Scientist: The target is a nucleotidyltransferase domain-containing protein from Salinibacter ruber: MTVSATNRSKTPPDTSQFARRIIKRLRGIGVRKIILFGSQVWGEPHSDSDLDVLVVLGDSEDPRTSAEKAALYRRVSRPLRDLQREWPLDLLVHSEGMHRNFRARDSAFVRKVLDEGKVIYDASD

The starting nanobody, numbered sequentially, is: QVQLVESGGGSVQAGGSLRLSCAASGRTLSDFTMAWFRQAPGKERENVAVINRSGGRTYYAESVKGRFTISRDNAKNTVYLQMNSLKPEDTAVYYCAATEDRGVVPYYPGLADYWGQGTQVTVSS

In silico complex, binder last:
């Protein structure tokens, strides 16, 4: 009759375990690098906060149209669909060219992501 | 299985230096990305430094950049952490950790597969 005995948890998922699951789901789609950033990584996470994830894809052409940008995004978001139900993800997806342009920008956000973001995967090794 | 044993911990005054060693047995360290973590009383275990399999790529926690250097000597099956300009905030138990998953950067404890027992570092003012 009564059901949900533990619909209690507003506790964020364990970031360690979630990071390993992200890497596993994205292995094989040509990922160059995965960076976790944002409030869950830098500051005072709230149980409702999204996990900010930057994924850099290798061997992908730079998108030139909105449709191509959407396709690049879907290449990452689709393998992560079930994980997003557990912990909503705010995904930023770059081709290599987009990432070079991102690195070249001189903004506080870019510097914080690159200097204080947490690299959990790096295929260059 | 690999067994990891840390050594070189001790007490030192602020501004001093220590060098930690992590000796591996059972398997060759060339199969692993290696990391140092630390845990101060009442705090979560946190990443300090990572070195990839070849030694060609390293990552450091922001709080130790410029002061700590991770290195490896695969011929001696040993990983090192050179700690300079020590501060009281560096007081912790230091742990050696390893993962054999290619590309994984063990920034979080759950990304590491093997752990040593830890060695105490105490920095007094």
């Amino acid at each position: 009759m009564t059901v949900s005995a533990t619909n209690r948890s507003k506790t964020p998922p364990d970031t360690s375990q979630f990071a390993r699951r992200i890497i596993k789901r994205l292995r094989g789609i040509g990922v160059r690098k995965i960076i976790l950033f944002g409030s869950q990584v830098w500051g005072e996470p709230h149980s409702d906060s999204d996990l900010d994830v930057l994924v850099v894809l290798g061997d992908s052409e730079d998108p030139r149209t909105s449709a191509e940008k959407a396709a690049l995004y879907r290449r990452v978001s689709r393998p992560l669909r079930d994980l997003q139900r557990e912990w909503p993800l705010d995904l930023l997806v770059h081709s290599e060219g987009m990432h070079r342009n991102f690195r070249a920008r001189d903004s506080a956000f870019v510097r914080k992501v690159l200097d204080e973001g947490k690299v959990i995967y790096d295929a260059s090794d | 299985q690999v067994q990891l044993v840390e050594s070189g911990g001790g007490s030192v005054q602020a501004g001093g230096s220590l060098r930690l060693s992590c000796a591996a047995s059972g398997r060759t360290l060339s199969d692993f990305t290696m990391a140092w973590f630390r845990q101060a009383p009442g705090k979560e275990r946190e990443n300090v430094a990572v070195i990839n399999r070849s030694g060609g790529r390293t990552y450091y926690a922001e709080s130790v950049k410029g002061r700590f250097t991770i290195s490896r000597d695969n011929a001696k099956n040993t990983v090192y952490l050179q700690m300079n300009s020590l501060k009281p905030e560096d007081t912790a138990v230091y742990y050696c950790a390893a993962t054999e998953d290619r590309g994984v950067v063990p920034y979080y404890p759950g990304l590491a597969d093997y752990w040593g027992q830890g060695t105490q570092v105490t920095v007094s003012s």

Colleague: Every structure and binding effect here is computed, not measured.

Scientist: What do the nanobody mutations Arg53Phe in CDR2 and Arg102Leu in CDR3 do?

Colleague: Predicted affinity is far lower than for the starting design. Arg53 only grazes target Asp125, while the Arg102 backbone hydrogen-bonds to target Arg27. With both arginines turned hydrophobic, no reliable complex emerges, which those modest contacts don't explain.

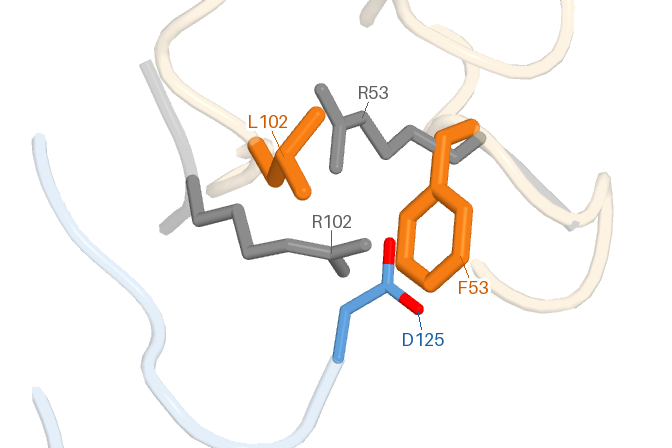
Arg53Phe and Arg102Leu are overlaid on the earlier pose, with old side chains gray, new ones orange and target Asp125 blue. Here and below, any dashes link polar atoms that lie close in one sampled model; some don't hold up in repeat predictions, and the text doesn't count them.

Scientist: What about Val105Gly with Tyr108Phe, both in CDR3?

Colleague: The calculation strongly disfavors them. Val105 rests against target Val119, Ile120 and Tyr121 and pairs backbones with Ile120, while Tyr108 contacts target Thr15, Ser16, Leu36 and Ile120. Glycine may cost packing and loosen the pairing, but the new pose is uncertain, and the missing hydroxyl could also matter.

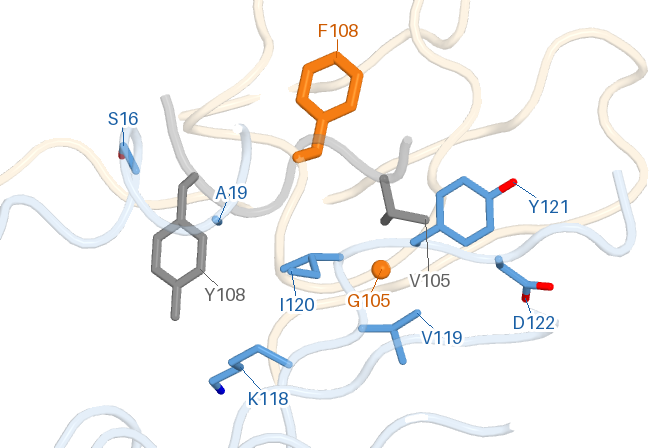
Val105Gly and Tyr108Phe are superimposed on the earlier pose beside target Ser16, Val119 and Ile120.

Scientist: And Tyr108Ile alone?

Colleague: It is expected to hurt. Isoleucine still touches target Ser16 and Ile120 but loses Thr15 and Leu36, suggesting it cannot span the patch the ring covers. The neighboring binder Tyr107 also loses its hydrogen bond to target Lys118.

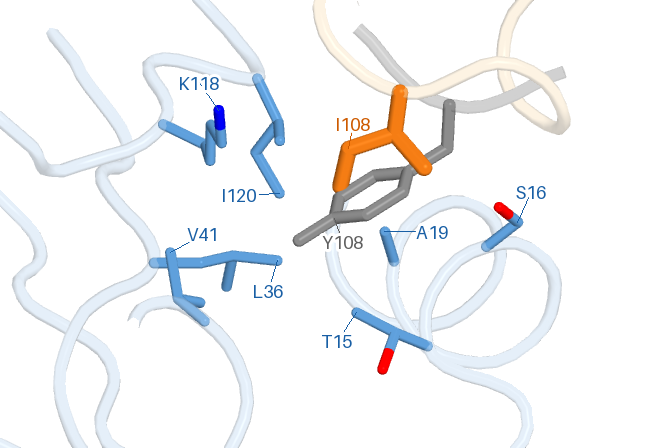
Tyr108Ile is shown with target Thr15, Ser16, Leu36 and Ile120.

Scientist: How do Val105Tyr and Leu111Tyr in CDR3 fare?

Colleague: Predicted affinity drops sharply. Leu111 normally nestles against target Ala19, Arg20 and Ile120, bridging helix and strand, while Val105 lies along that strand. Either tyrosine might fit poorly, but there is no trustworthy pose to check.

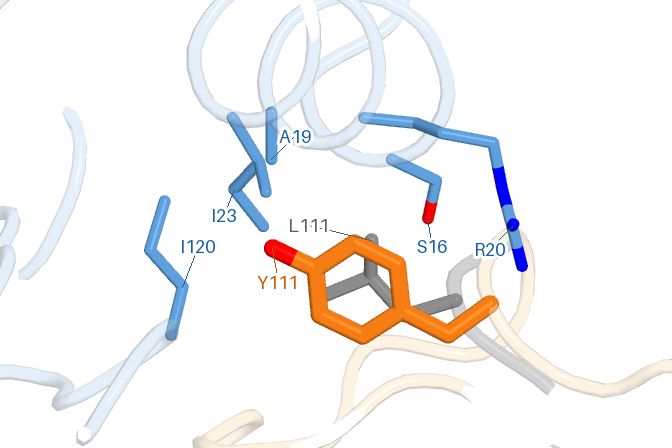
Leu111Tyr is overlaid on the earlier pose near target Ala19, Arg20 and Ile120.

Scientist: What happens with Arg57Lys in CDR2 and Ala112Val in CDR3?

Colleague: Predicted affinity is about the same, so neither is kept. Lysine preserves the salt bridge to target Asp122, but gives up target Ser124 and sits near the target's similarly charged Lys33. Binder residue 112 only brushes target Arg20 either way. New CDR2 contacts with target Asp125 may offset the losses.

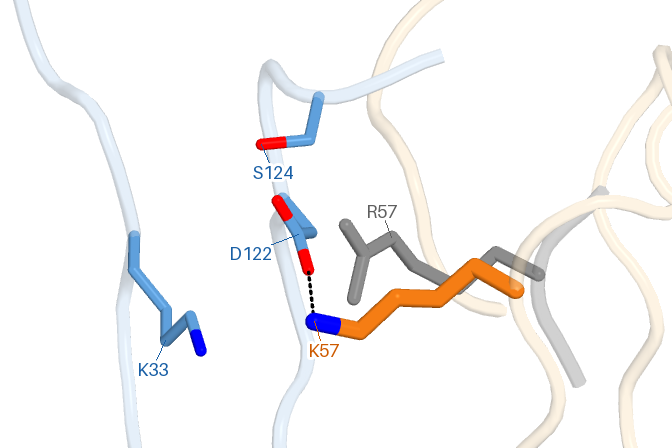
Arg57Lys appears with target Lys33, Asp122 and Ser124.

Scientist: What does Tyr107Phe in CDR3 do?

Colleague: It is expected to hurt greatly. Tyr107 leans on target Lys118 and hydrogen-bonds to it; without the hydroxyl, the nanobody has no dependable placement. Perhaps a large ring suits this spot only when it has a polar tip.

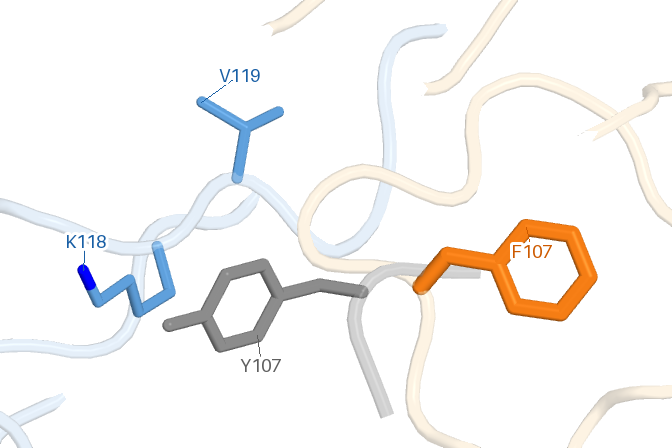
Tyr107Phe is laid onto the earlier pose beside target Lys118 and Val119.

Scientist: And Tyr107Phe together with Tyr108His?

Colleague: That design is also strongly disfavored by the calculation. Histidine offers a smaller, more polar ring where tyrosine met target Leu36 and Ile120. Its own effect is unclear, since the pose is unresolved and Tyr107Phe alone already carries a large penalty.

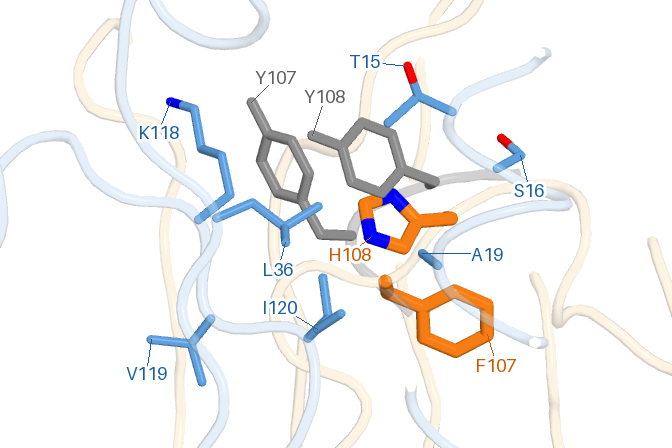
Tyr107Phe and Tyr108His are overlaid on the earlier pose with target Leu36, Lys118 and Ile120.

Scientist: How about Gly103Phe with Tyr107Ile, both in CDR3?

Colleague: Predicted affinity is much lower, so the start remains the best design so far. Gly103 pairs backbones with target Asp122, a close approach that a ring might obstruct, and isoleucine cannot reproduce tyrosine's hydrogen bond to target Lys118. No convincing complex forms, and neither mutation can be singled out.

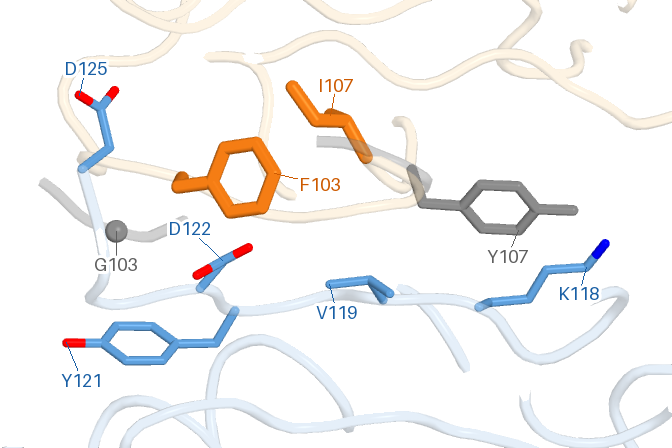
Gly103Phe and Tyr107Ile are superimposed on the earlier pose near target Lys118, Tyr121 and Asp122.

Scientist: What about Thr33Ala in CDR1 and Thr99Ser in CDR3?

Colleague: They are expected to help, and both carry forward. Neither threonine touches the target consistently; afterward, Ala33 just grazes target Asp125 and Ser99 stays clear. Elsewhere, binder Arg53 settles against target Asp125 and binder Tyr107 against target Val119 and Ile120, while binder Arg57 and Tyr59 lose hydrogen bonds. Smaller side chains may let the loops resettle, but the contacts offer no clear explanation.

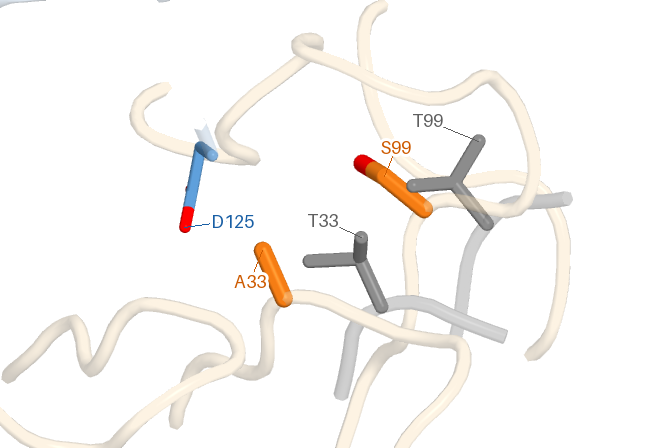
Thr33Ala and Thr99Ser are shown with target Asp125.

Scientist: On that design, what do Tyr107Val and Asp113Glu in CDR3 do?

Colleague: Predicted affinity is higher, making this the best design so far. Tyr107 here contacts target Lys118, Val119 and Ile120, whereas valine keeps only Ile120. The longer Glu113 retains the salt bridge to target Arg20, and CDR2 gains hydrogen bonds to target Ser124 and Asp125. The ring is evidently dispensable in this setting, though either mutation could supply the gain.

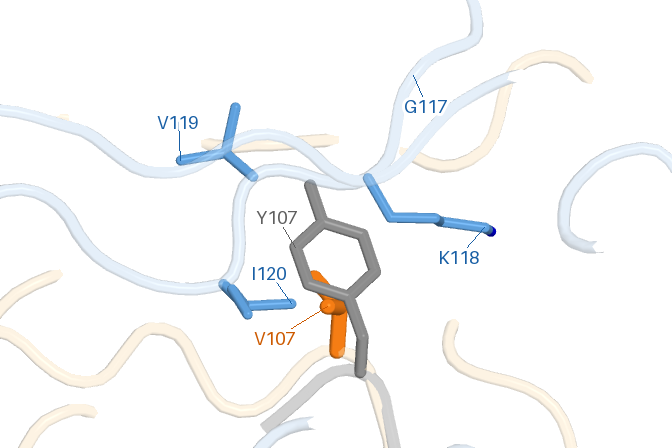
Tyr107Val appears beside target Lys118, Val119 and Ile120.

Scientist: And Asp101Asn in CDR3?

Colleague: The calculation is essentially indifferent, so aspartate stays. The neutral amide loses the salt bridge to target Arg20, and backbone hydrogen bonds to target Arg20 and Arg27 disappear too. Binder Glu113 may be enough to balance that arginine's charge at target position 20.

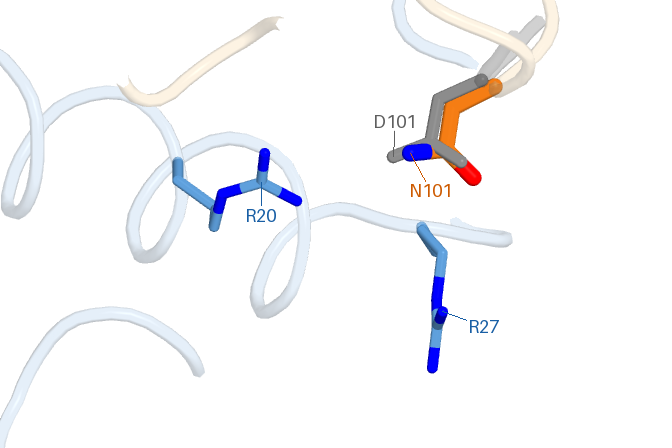
Asp101Asn is drawn with target Arg20 and Arg27.

Scientist: What comes of Val105Ser with Tyr108Phe?

Colleague: Predicted affinity is far lower. Ser105 keeps its backbone pairing and contact with target Ile120 but loses Val119 and Tyr121. Phe108 retains tyrosine's partners and adds target Ala19, while CDR2 loses hydrogen bonds to target Asp122 and Asp125. That points toward lost hydrophobic packing at binder position 105, although Tyr108Phe is never tested alone.

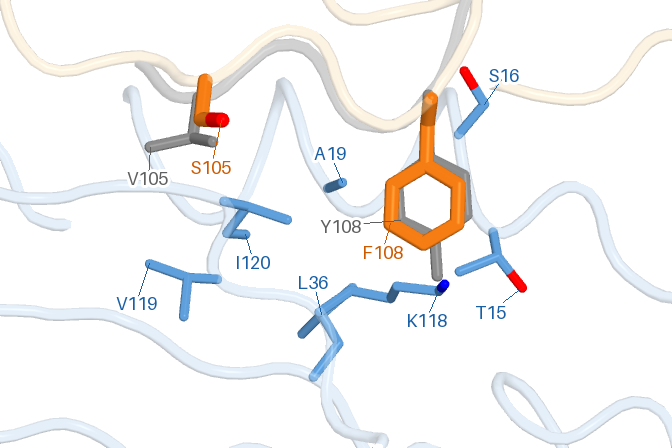
Val105Ser and Tyr108Phe are shown with target Ala19, Leu36, Val119 and Ile120.

Scientist: How does Asp101Ser fare?

Colleague: Predicted affinity hardly moves, and the mutation is dropped. Like asparagine, serine gives up the salt bridge to target Arg20 and makes no lasting contact, reinforcing the idea that this charge is optional.

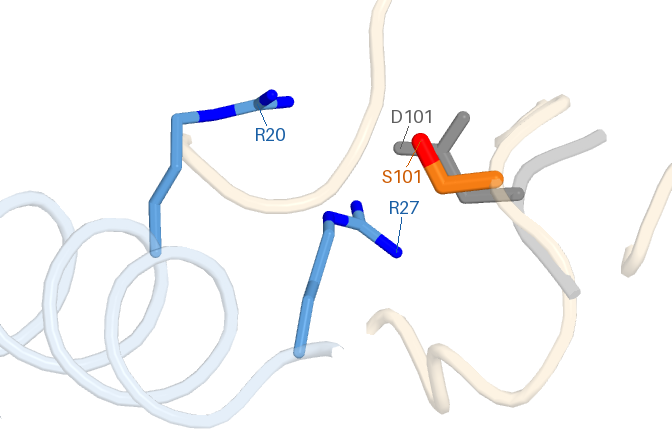
Asp101Ser appears with target Arg20 and Arg27.

Scientist: What about Val107Thr?

Colleague: The calculation favors it, and it joins the best design so far. Threonine resembles valine in shape but carries a hydroxyl, and it trades contact with target Ile120 for a hydrogen bond to the backbone of target Val119. That plausibly anchors the loop to the strand. Framework Glu62 also comes against target Glu116 and near Asp115, despite their matching charges.

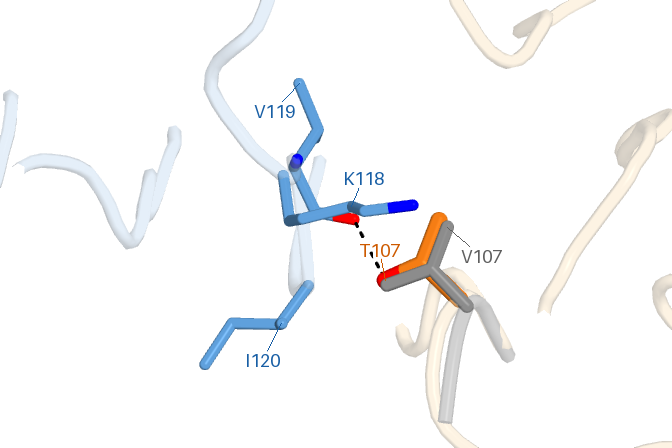
Val107Thr is shown beside target Lys118, Val119 and Ile120.

Scientist: And Tyr59Leu in CDR2 with Gly110Pro in CDR3?

Colleague: Together they are expected to hurt. Tyr59 lies against target Val119 and Asp122 and hydrogen-bonds to the latter, whereas leucine scarcely reaches Val119. Proline, which lacks a backbone NH, touches target Ser16 and Gln17 but loses glycine's backbone hydrogen bonds to target Ser16 and Arg20. Either loss could be responsible.

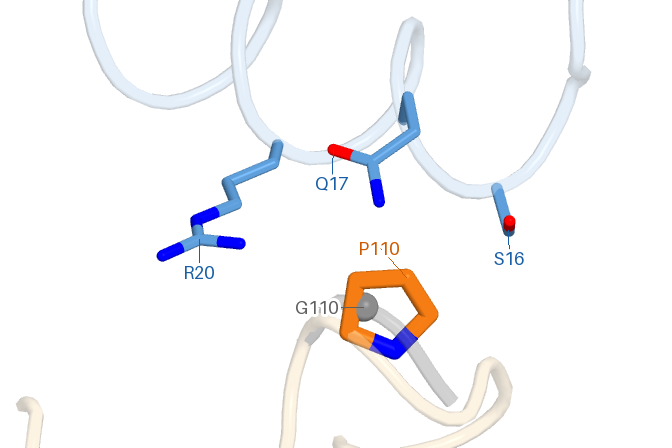
Gly110Pro is drawn with target Ser16, Gln17 and Arg20.

Scientist: Which design is best overall?

Colleague: The one carrying Thr33Ala, Thr99Ser, Tyr107Thr and Asp113Glu, with a confidently modelled interface and far higher predicted affinity than the start: QVQLVESGGGSVQAGGSLRLSCAASGRTLSDFAMAWFRQAPGKERENVAVINRSGGRTYYAESVKGRFTISRDNAKNTVYLQMNSLKPEDTAVYYCAASEDRGVVPTYPGLAEYWGQGTQVTVSS

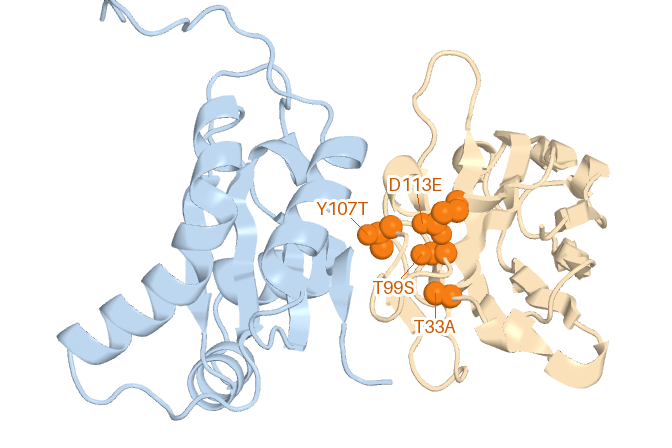
The final complex shows the target in pale blue, the binder in pale orange and the mutated side chains as orange spheres.

Scientist: So what does this target want from a binder?

Colleague: The predictions favor a CDR3 that pairs backbones with target Ile120 and Asp122 through Val105 and Gly103. They favor covering the surface around target Ile120 with a compact hydrophobic side chain at binder position 105, tyrosine at 108 and leucine at 111. Small, polar threonine suits 107, and an acid at 113 meets target Arg20, while the one at 101 appears optional. The smaller residues at binder positions 33 and 99 are favored as a pair.

They argue against phenylalanine at 107 and isoleucine at 108, at least in the starting design. On evidence from paired mutations only, they also discourage shrinking or enlarging Val105, adding rings at 103 or 111, making Arg53 and Arg102 hydrophobic, and sacrificing the hydrogen bonds of the binder's Tyr59 and Gly110.